# Editing a minibinder against a Haladaptatus TrmB domain protein

The target is a transcription regulator TrmB N-terminal domain-containing protein from Haladaptatus.

Target sequence: METMATVCGVHKAAFRVYLTVLDHPHSTRAEIAERLDRDQSTIGKQLQPLYDQDLVTRYPRTVTSSGVKYLHVAQPLAETTEWLQQKLDRWTDSVLAQLTQLHVT

Starting binder: SKKDREKVFKQLLKWAEEIIREDRKDKKDTAVNELFLYIVLSPILRIFKKDKSFDKEEVESALKKIAKQAKNPRMKEIIKIFKKKIKN

Modelled complex:
């Protein structure tokens, strides 16, 4: 059985991260991990598909201790909603096309 | 065909029910579940906008039935939005 995550190519756990960044923009990876009560390596893995789909972007900020931290910003919810709707619409059209082809054969 | 669109409609409703059940079991993903419910219901409007022969009251009744399964008031409101859009 196909799941919603399979249709859109992004798993539920990654969307949890997306919504956290949406609610708390300009968060570091450490701050995201703290809010979700997860380790940073897990958050890093879940951020990767969000970067790949442009659902989350990051940018550097120089900190006083001469290090660099990456801050995260999420794509606005309305645009993400439209992206998801388009993915599901594509799935629906594909299924309808497959069913029509079966009826012909 | 109408039979094919009905199969897709029933699959979308099945996914909506699964999302509602998961939300009732575990509240840690409530915001994601709300988003997914909104997305899963969206194609119903497009399908039935294209096929005016499909029974509008049957669709509204099915949405009312799944709304009763949700304990989350935001999920009930999401379903109400789609019921209103089908009426129009």
């Amino acid at each position: 059985m196909e799941t919603m995550a399979t249709v859109c190519g992004v798993h539920k756990a990654a969307f949890r991260v997306y919504l956290t960044v949406l609610d708390h923009p300009h968060s570091t990876r450490a701050e995201i991990a703290e809010r979700l009560d997860r380790d940073q390596s897990t958050i890093g893995k879940q951020l990767q598909p969000l970067y790949d789909q442009d659902l989350v972007t990051r940018y550097p900020r120089t900190v006083t201790s001469s290090g660099v931290k990456y801050l995260h910003v999420a794509q606005p919810l309305a645009e993400t909603t439209e992206w998801l709707q388009q993915k599901l619409d594509r799935w629906t059209d594909s299924v309808l096309a497959q069913l029509t082809q079966l009826h012909v054969t | 065909s109408k039979k094919d669109r009905e199969k897709v409609f029933k699959q979308l409703l099945k996914w909506a029910e699964e999302i509602i059940r998961e939300d009732r079991k575990d509240k840690k993903d409530t915001a994601v579940n709300e988003l997914f419910l909104y997305i899963v219901l969206s194609p119903i409007l497009r399908i039935f906008k294209k096929d005016k022969s499909f029974d509008k009251e049957e669709v509204e009744s099915a949405l009312k039935k799944i709304a009763k399964q949700a304990k989350n008031p935001r999920m009930k409101e999401i379903i109400k939005i789609f019921k209103k859009k089908i009426k129009n």

Every structure and outcome here comes from computation, so the verdicts reflect predictions about the interface rather than measured affinities.

## Trial 1: V40R

Engineered into the starting design, V40R is predicted to loosen binding sharply. The binder's V40, in its second helix, only grazes the target's M4 and L88. With arginine there, the complex cannot be modelled reliably, so there are no new contacts to read. A likely explanation is that a long, charged side chain has neither room nor a polar partner among these greasy neighbours. The starting design remains the incumbent, the best so far.

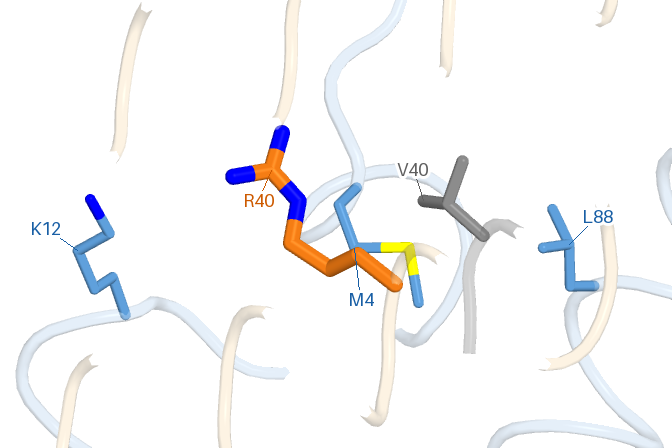
V40R laid onto the starting design's pose near target M4, K12 and L88, with the old side chain in gray, the new one in orange and target residues in blue. Throughout, dashed lines are the polar contacts of just the one model drawn; only those that persist from model to model count as bonds in the text.

## Trial 2: D4A

After D4A, the binder shows a predicted gain in affinity over the incumbent. In the binder's first helix, D4 rests against the target's L99 and hydrogen-bonds to its H103. Alanine gives up that bond but keeps the leucine contact, while the binder's K7 now reaches target L99 and its V8 picks up target V95.

Removing a charge from beside a leucine may let this end of the helix settle closer, which would be worth more than the hydrogen bond. D4A is carried forward.

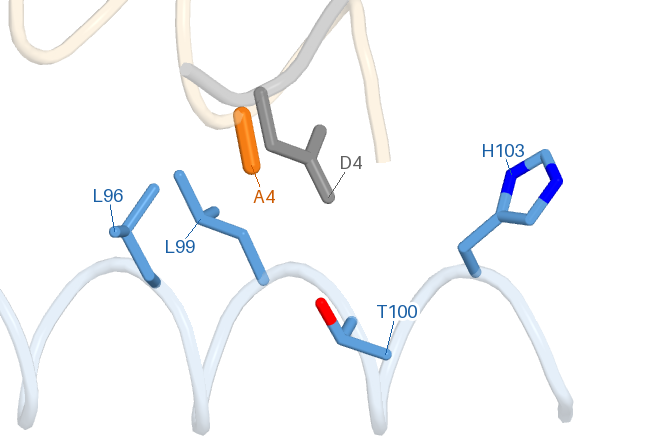
D4A beside target L96, L99, T100 and H103.

## Trial 3: I39T

Under I39T, modelled affinity for the target goes down. The binder's I39 projects from the second helix to meet target T81, L84, Q85 and L88. Threonine still touches the leucines but loses T81 and Q85. It is branched like isoleucine, yet shorter and more polar, so it probably underfills the site and puts a hydroxyl where hydrocarbon fits better. Isoleucine stays.

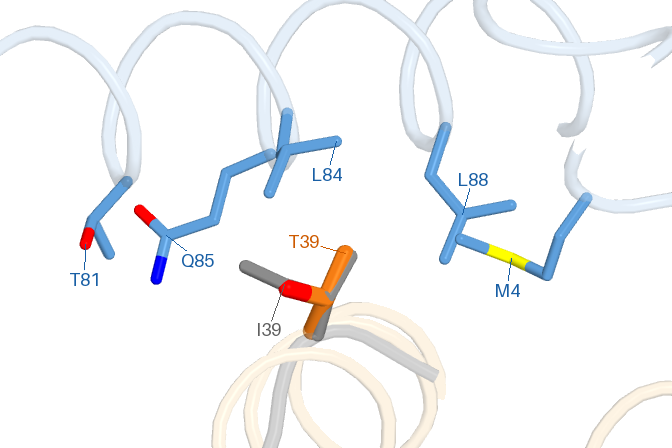
I39T among target M4, T81, L84, Q85 and L88.

## Trial 4: P43K

The P43K variant brings a predicted affinity gain. The binder's P43, a turn further along the second helix, touches only the target's L88. Lysine keeps that contact, extends to target T92 and forms a salt bridge with target D89. There are losses nearby: binder I39 no longer touches target L88, and binder R46 loses its close packing against target D89 and its salt bridge to target D93.

Lysine seems well matched to this spot, with a hydrocarbon stem for the leucine and a positive tip for the aspartate. Removing a proline may also steady the helix. P43K joins D4A in the incumbent.

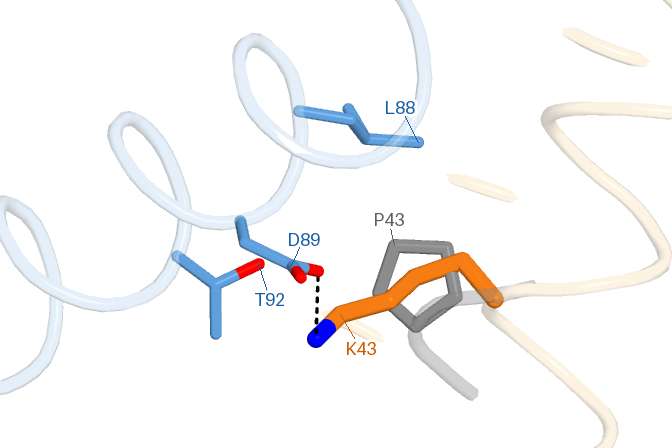
P43K next to target L88, D89 and T92.

## Trial 5: L35W

Predicted affinity for the L35W variant stays about the same. The binder's L35, in the second helix, lies against target F15 and L84. Tryptophan keeps both, adds target Y18, L19, L77 and T80, and hydrogen-bonds to target T81. Meanwhile, binder Y38 loses target T81, and binder I39 loses target T81 and Q85.

The large ring appears to win its contacts at its neighbours' expense, which could explain why a busier side chain brings no net benefit. The incumbent keeps leucine.

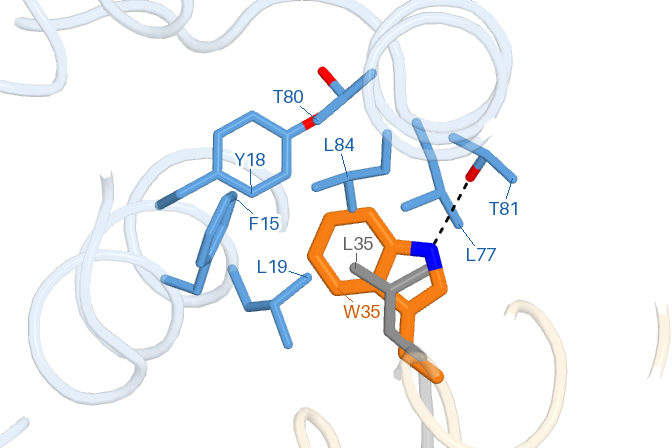
L35W surrounded by target F15, Y18, L19, L77, T80, T81 and L84.

## Trial 6: W15M

Built into the incumbent, W15M tightens predicted binding. The binder's W15, in the first helix, touches target T3, M4, V7, L88 and W91 and hydrogen-bonds to the backbone of target E2. Methionine retains T3, M4, L88 and W91 but loses V7 and the hydrogen bond. Binder Y38 also drops its contact with target T81.

These losses do not explain the gain. One possibility is that flexible methionine fits this largely hydrophobic patch with less strain than a rigid ring does. W15M is carried forward with D4A and P43K.

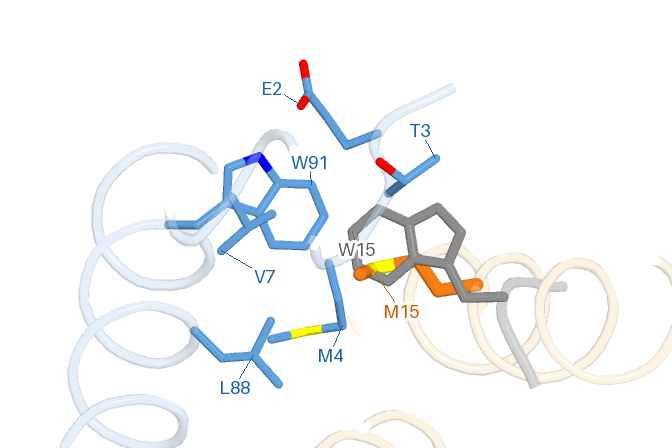
W15M among target E2, T3, M4, V7, L88 and W91.

## Trial 7: K14I

After K14I, the binder is expected to match the incumbent in affinity. Its K14, in the first helix, touches only M1, in the loop that begins the target chain, and isoleucine does the same. A greasier partner might seem to suit methionine, but a chain end is often mobile and may offer little to grip. The edit is set aside.

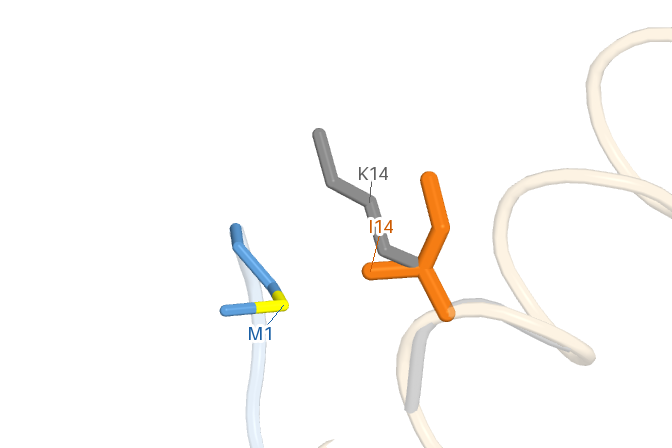
K14I beside target M1.

## Trial 8: E18M

Under E18M, computed affinity holds steady. The binder's E18 lies a helical turn beyond position 14 and also leans on the target's M1. Methionine reproduces that contact and adds nothing, again suggesting that a more hydrophobic partner for the target's first residue is of little use. Glutamate stays.

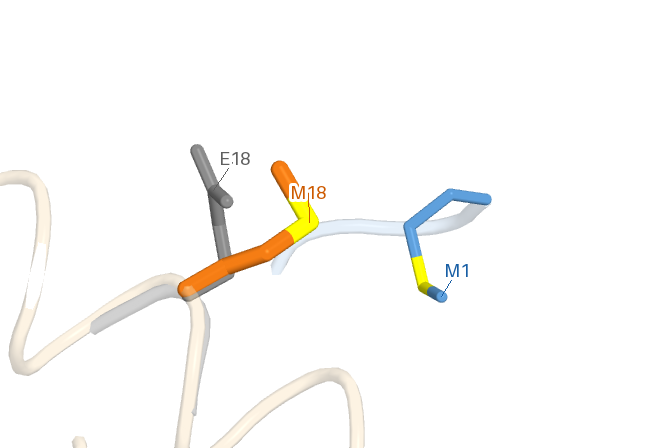
E18M beside target M1.

## Trial 9: K28D

The K28D variant comes out at predicted parity. The binder's K28 sits in the loop before the second helix, against the target's R16, putting like charges together. Aspartate removes that pairing but is short and hardly reaches the arginine. Elsewhere, binder F36 gains a contact with target L84. The apparent repulsion probably costs little, perhaps because water screens it. The incumbent is unchanged.

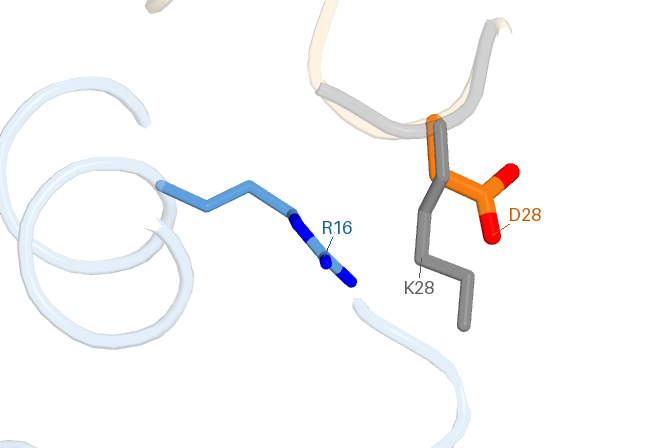
K28D near target R16.

## Trial 10: K43M

Predicted affinity for the K43M variant goes down. In the incumbent, the binder's K43 lies along target L88 and T92, hydrogen-bonds to that threonine and forms a salt bridge with target D89. Methionine touches L88 and D89, but makes neither polar interaction and loses T92.

Methionine is nearly as long as lysine and is also comfortable in a helix, so the comparison points to the charged tip as the useful feature. It suggests that the earlier gain involved more than removing proline. Lysine is retained.

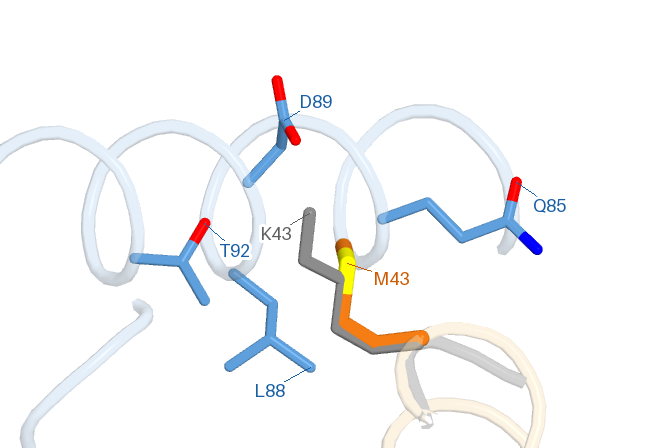
K43M next to target Q85, L88, D89 and T92.

## Trial 11: R5W

Introduced into the incumbent, R5W preserves modelled binding. The binder's R5, early in the first helix, just brushes the target's L96, whereas tryptophan rests against it. Ring and leucine are chemically compatible, but a lone contact at the rim may bury too little surface to matter. The edit is not kept.

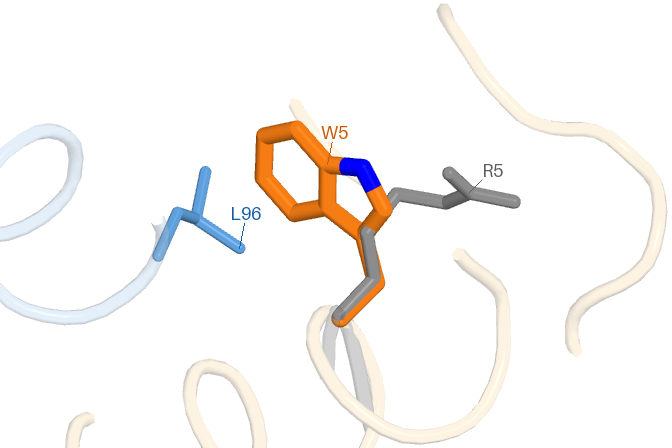
R5W beside target L96.

## Trial 12: K28E

After K28E, the binder shows predicted parity with the incumbent. Glutamate reaches further from the binder's loop than aspartate does, keeping lysine's contact with target R16 and replacing the like-charge pairing with salt bridges to target R16 and R38.

Yet lysine, aspartate and glutamate all fare alike here. Exposed salt bridges often do little more than repay the cost of displacing water, which may be the case at this site. K28 stays.

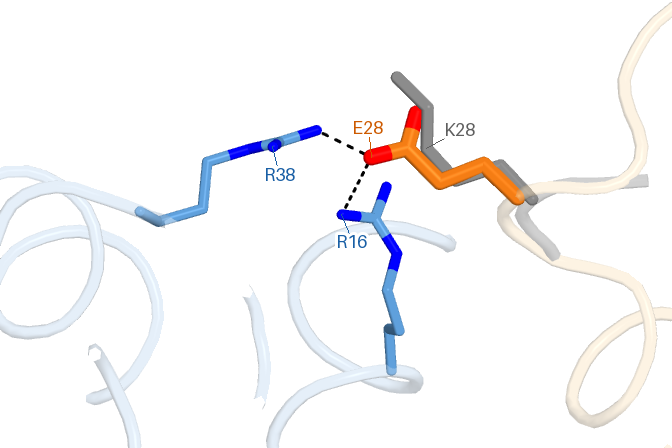
K28E near target R16 and R38.

## Trial 13: S1A

Under S1A, expected affinity holds level. Neither serine nor alanine at the binder's first position makes a lasting contact with the target, so little change makes sense. The contact between binder F36 and target L84 reappears, again without a predicted benefit. The incumbent stands.

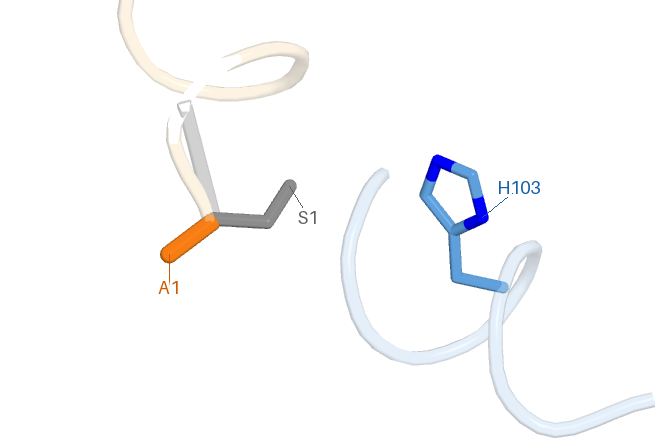
S1A with target H103.

## Trial 14: V40I

The V40I variant yields no clear change in predicted affinity. The binder's V40 now rests against the target's M4, and isoleucine keeps that contact without finding another. Set beside the arginine result, this suggests that the position accepts a slightly larger hydrophobic residue but not a long, charged one. Valine remains.

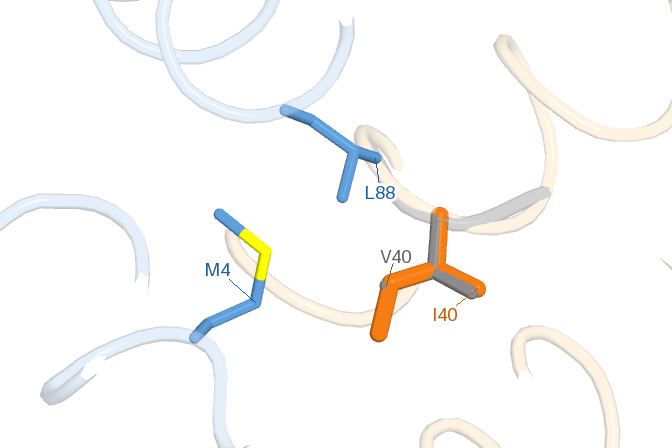
V40I near target M4 and L88.

## Trial 15: R46L

Predicted affinity for the R46L variant is essentially unchanged. The binder's R46, in the second helix, forms a salt bridge with target D89, while leucine makes no consistent target contact. Binder F36 again picks up target L84. The arginine's bridge may be dispensable because binder K43 already pairs with the same aspartate. The edit is not adopted.

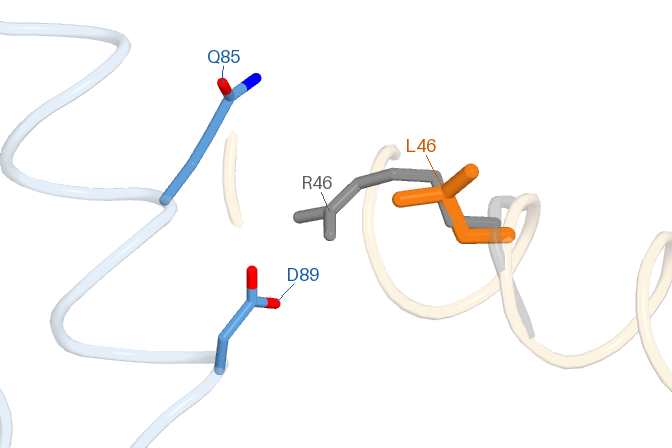
R46L near target Q85 and D89.

## Trial 16: K14E

Placed in the incumbent, K14E leaves predicted binding about where it was. Glutamate loses the lysine's contact with target M1. Binder E18 also leaves M1, hydrogen-bonding instead to target T3 and its backbone, and binder V40 loses target M4.

The start of the target chain seems able to swap partners at little cost. With positive, hydrophobic and negative residues all performing similarly at binder position 14, the incumbent keeps lysine.

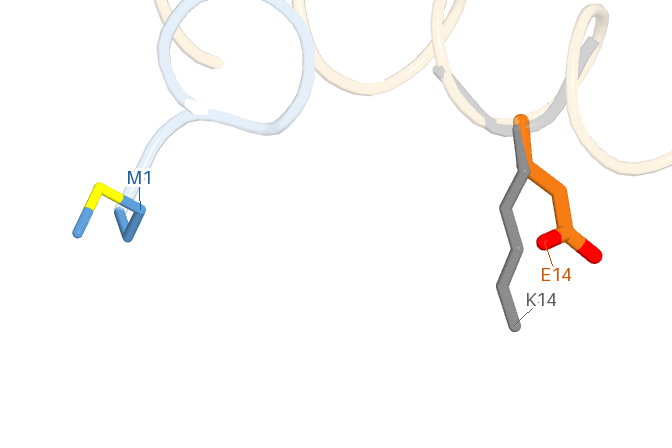
K14E near target M1.

## What the predictions favor

The best design overall is D4A/W15M/P43K. Its interface is modelled with confidence, and its predicted improvement over the starting binder is large.

Final binder: SKKAREKVFKQLLKMAEEIIREDRKDKKDTAVNELFLYIVLSKILRIFKKDKSFDKEEVESALKKIAKQAKNPRMKEIIKIFKKKIKN

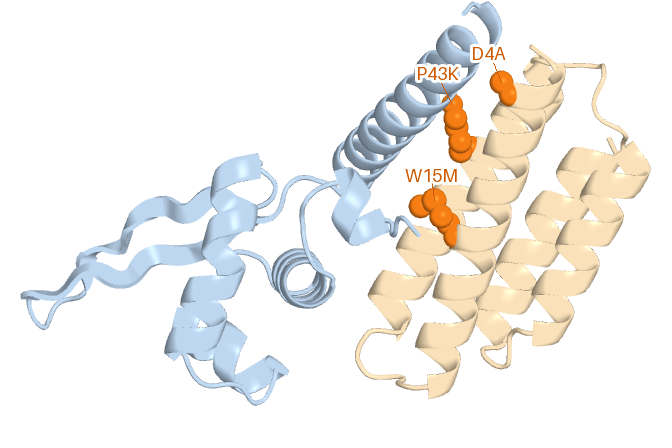
The final complex, with the target in pale blue, the binder in pale orange and the side chains changed by D4A/W15M/P43K as orange spheres.

The predictions favor well-fitted hydrophobic side chains along both contacting helices. In the first, alanine suits binder position 4 beside target L99, and methionine outperforms tryptophan at position 15 against target M4, L88 and W91. In the second, position 39 prefers isoleucine to threonine against target T81, L84 and Q85, and position 40 takes valine or isoleucine beside target M4. Leucine is enough at binder position 35.

The charge that most clearly helps is lysine at binder position 43, spanning target L88, T92 and D89. The final model also has binder V8 and L12 against the target stretch from L88 to L96, binder V32 and F36 against target F15, and salt bridges from binder E22 and D29 to target K12 and R16, respectively. None of these was varied, so their importance is untested.

The substitutions tried at binder positions 1, 5, 14, 18, 28 and 46 make little predicted difference, even when they add contacts or salt bridges. The predictions argue against threonine at 39, proline or methionine in place of lysine at 43, and above all arginine at 40.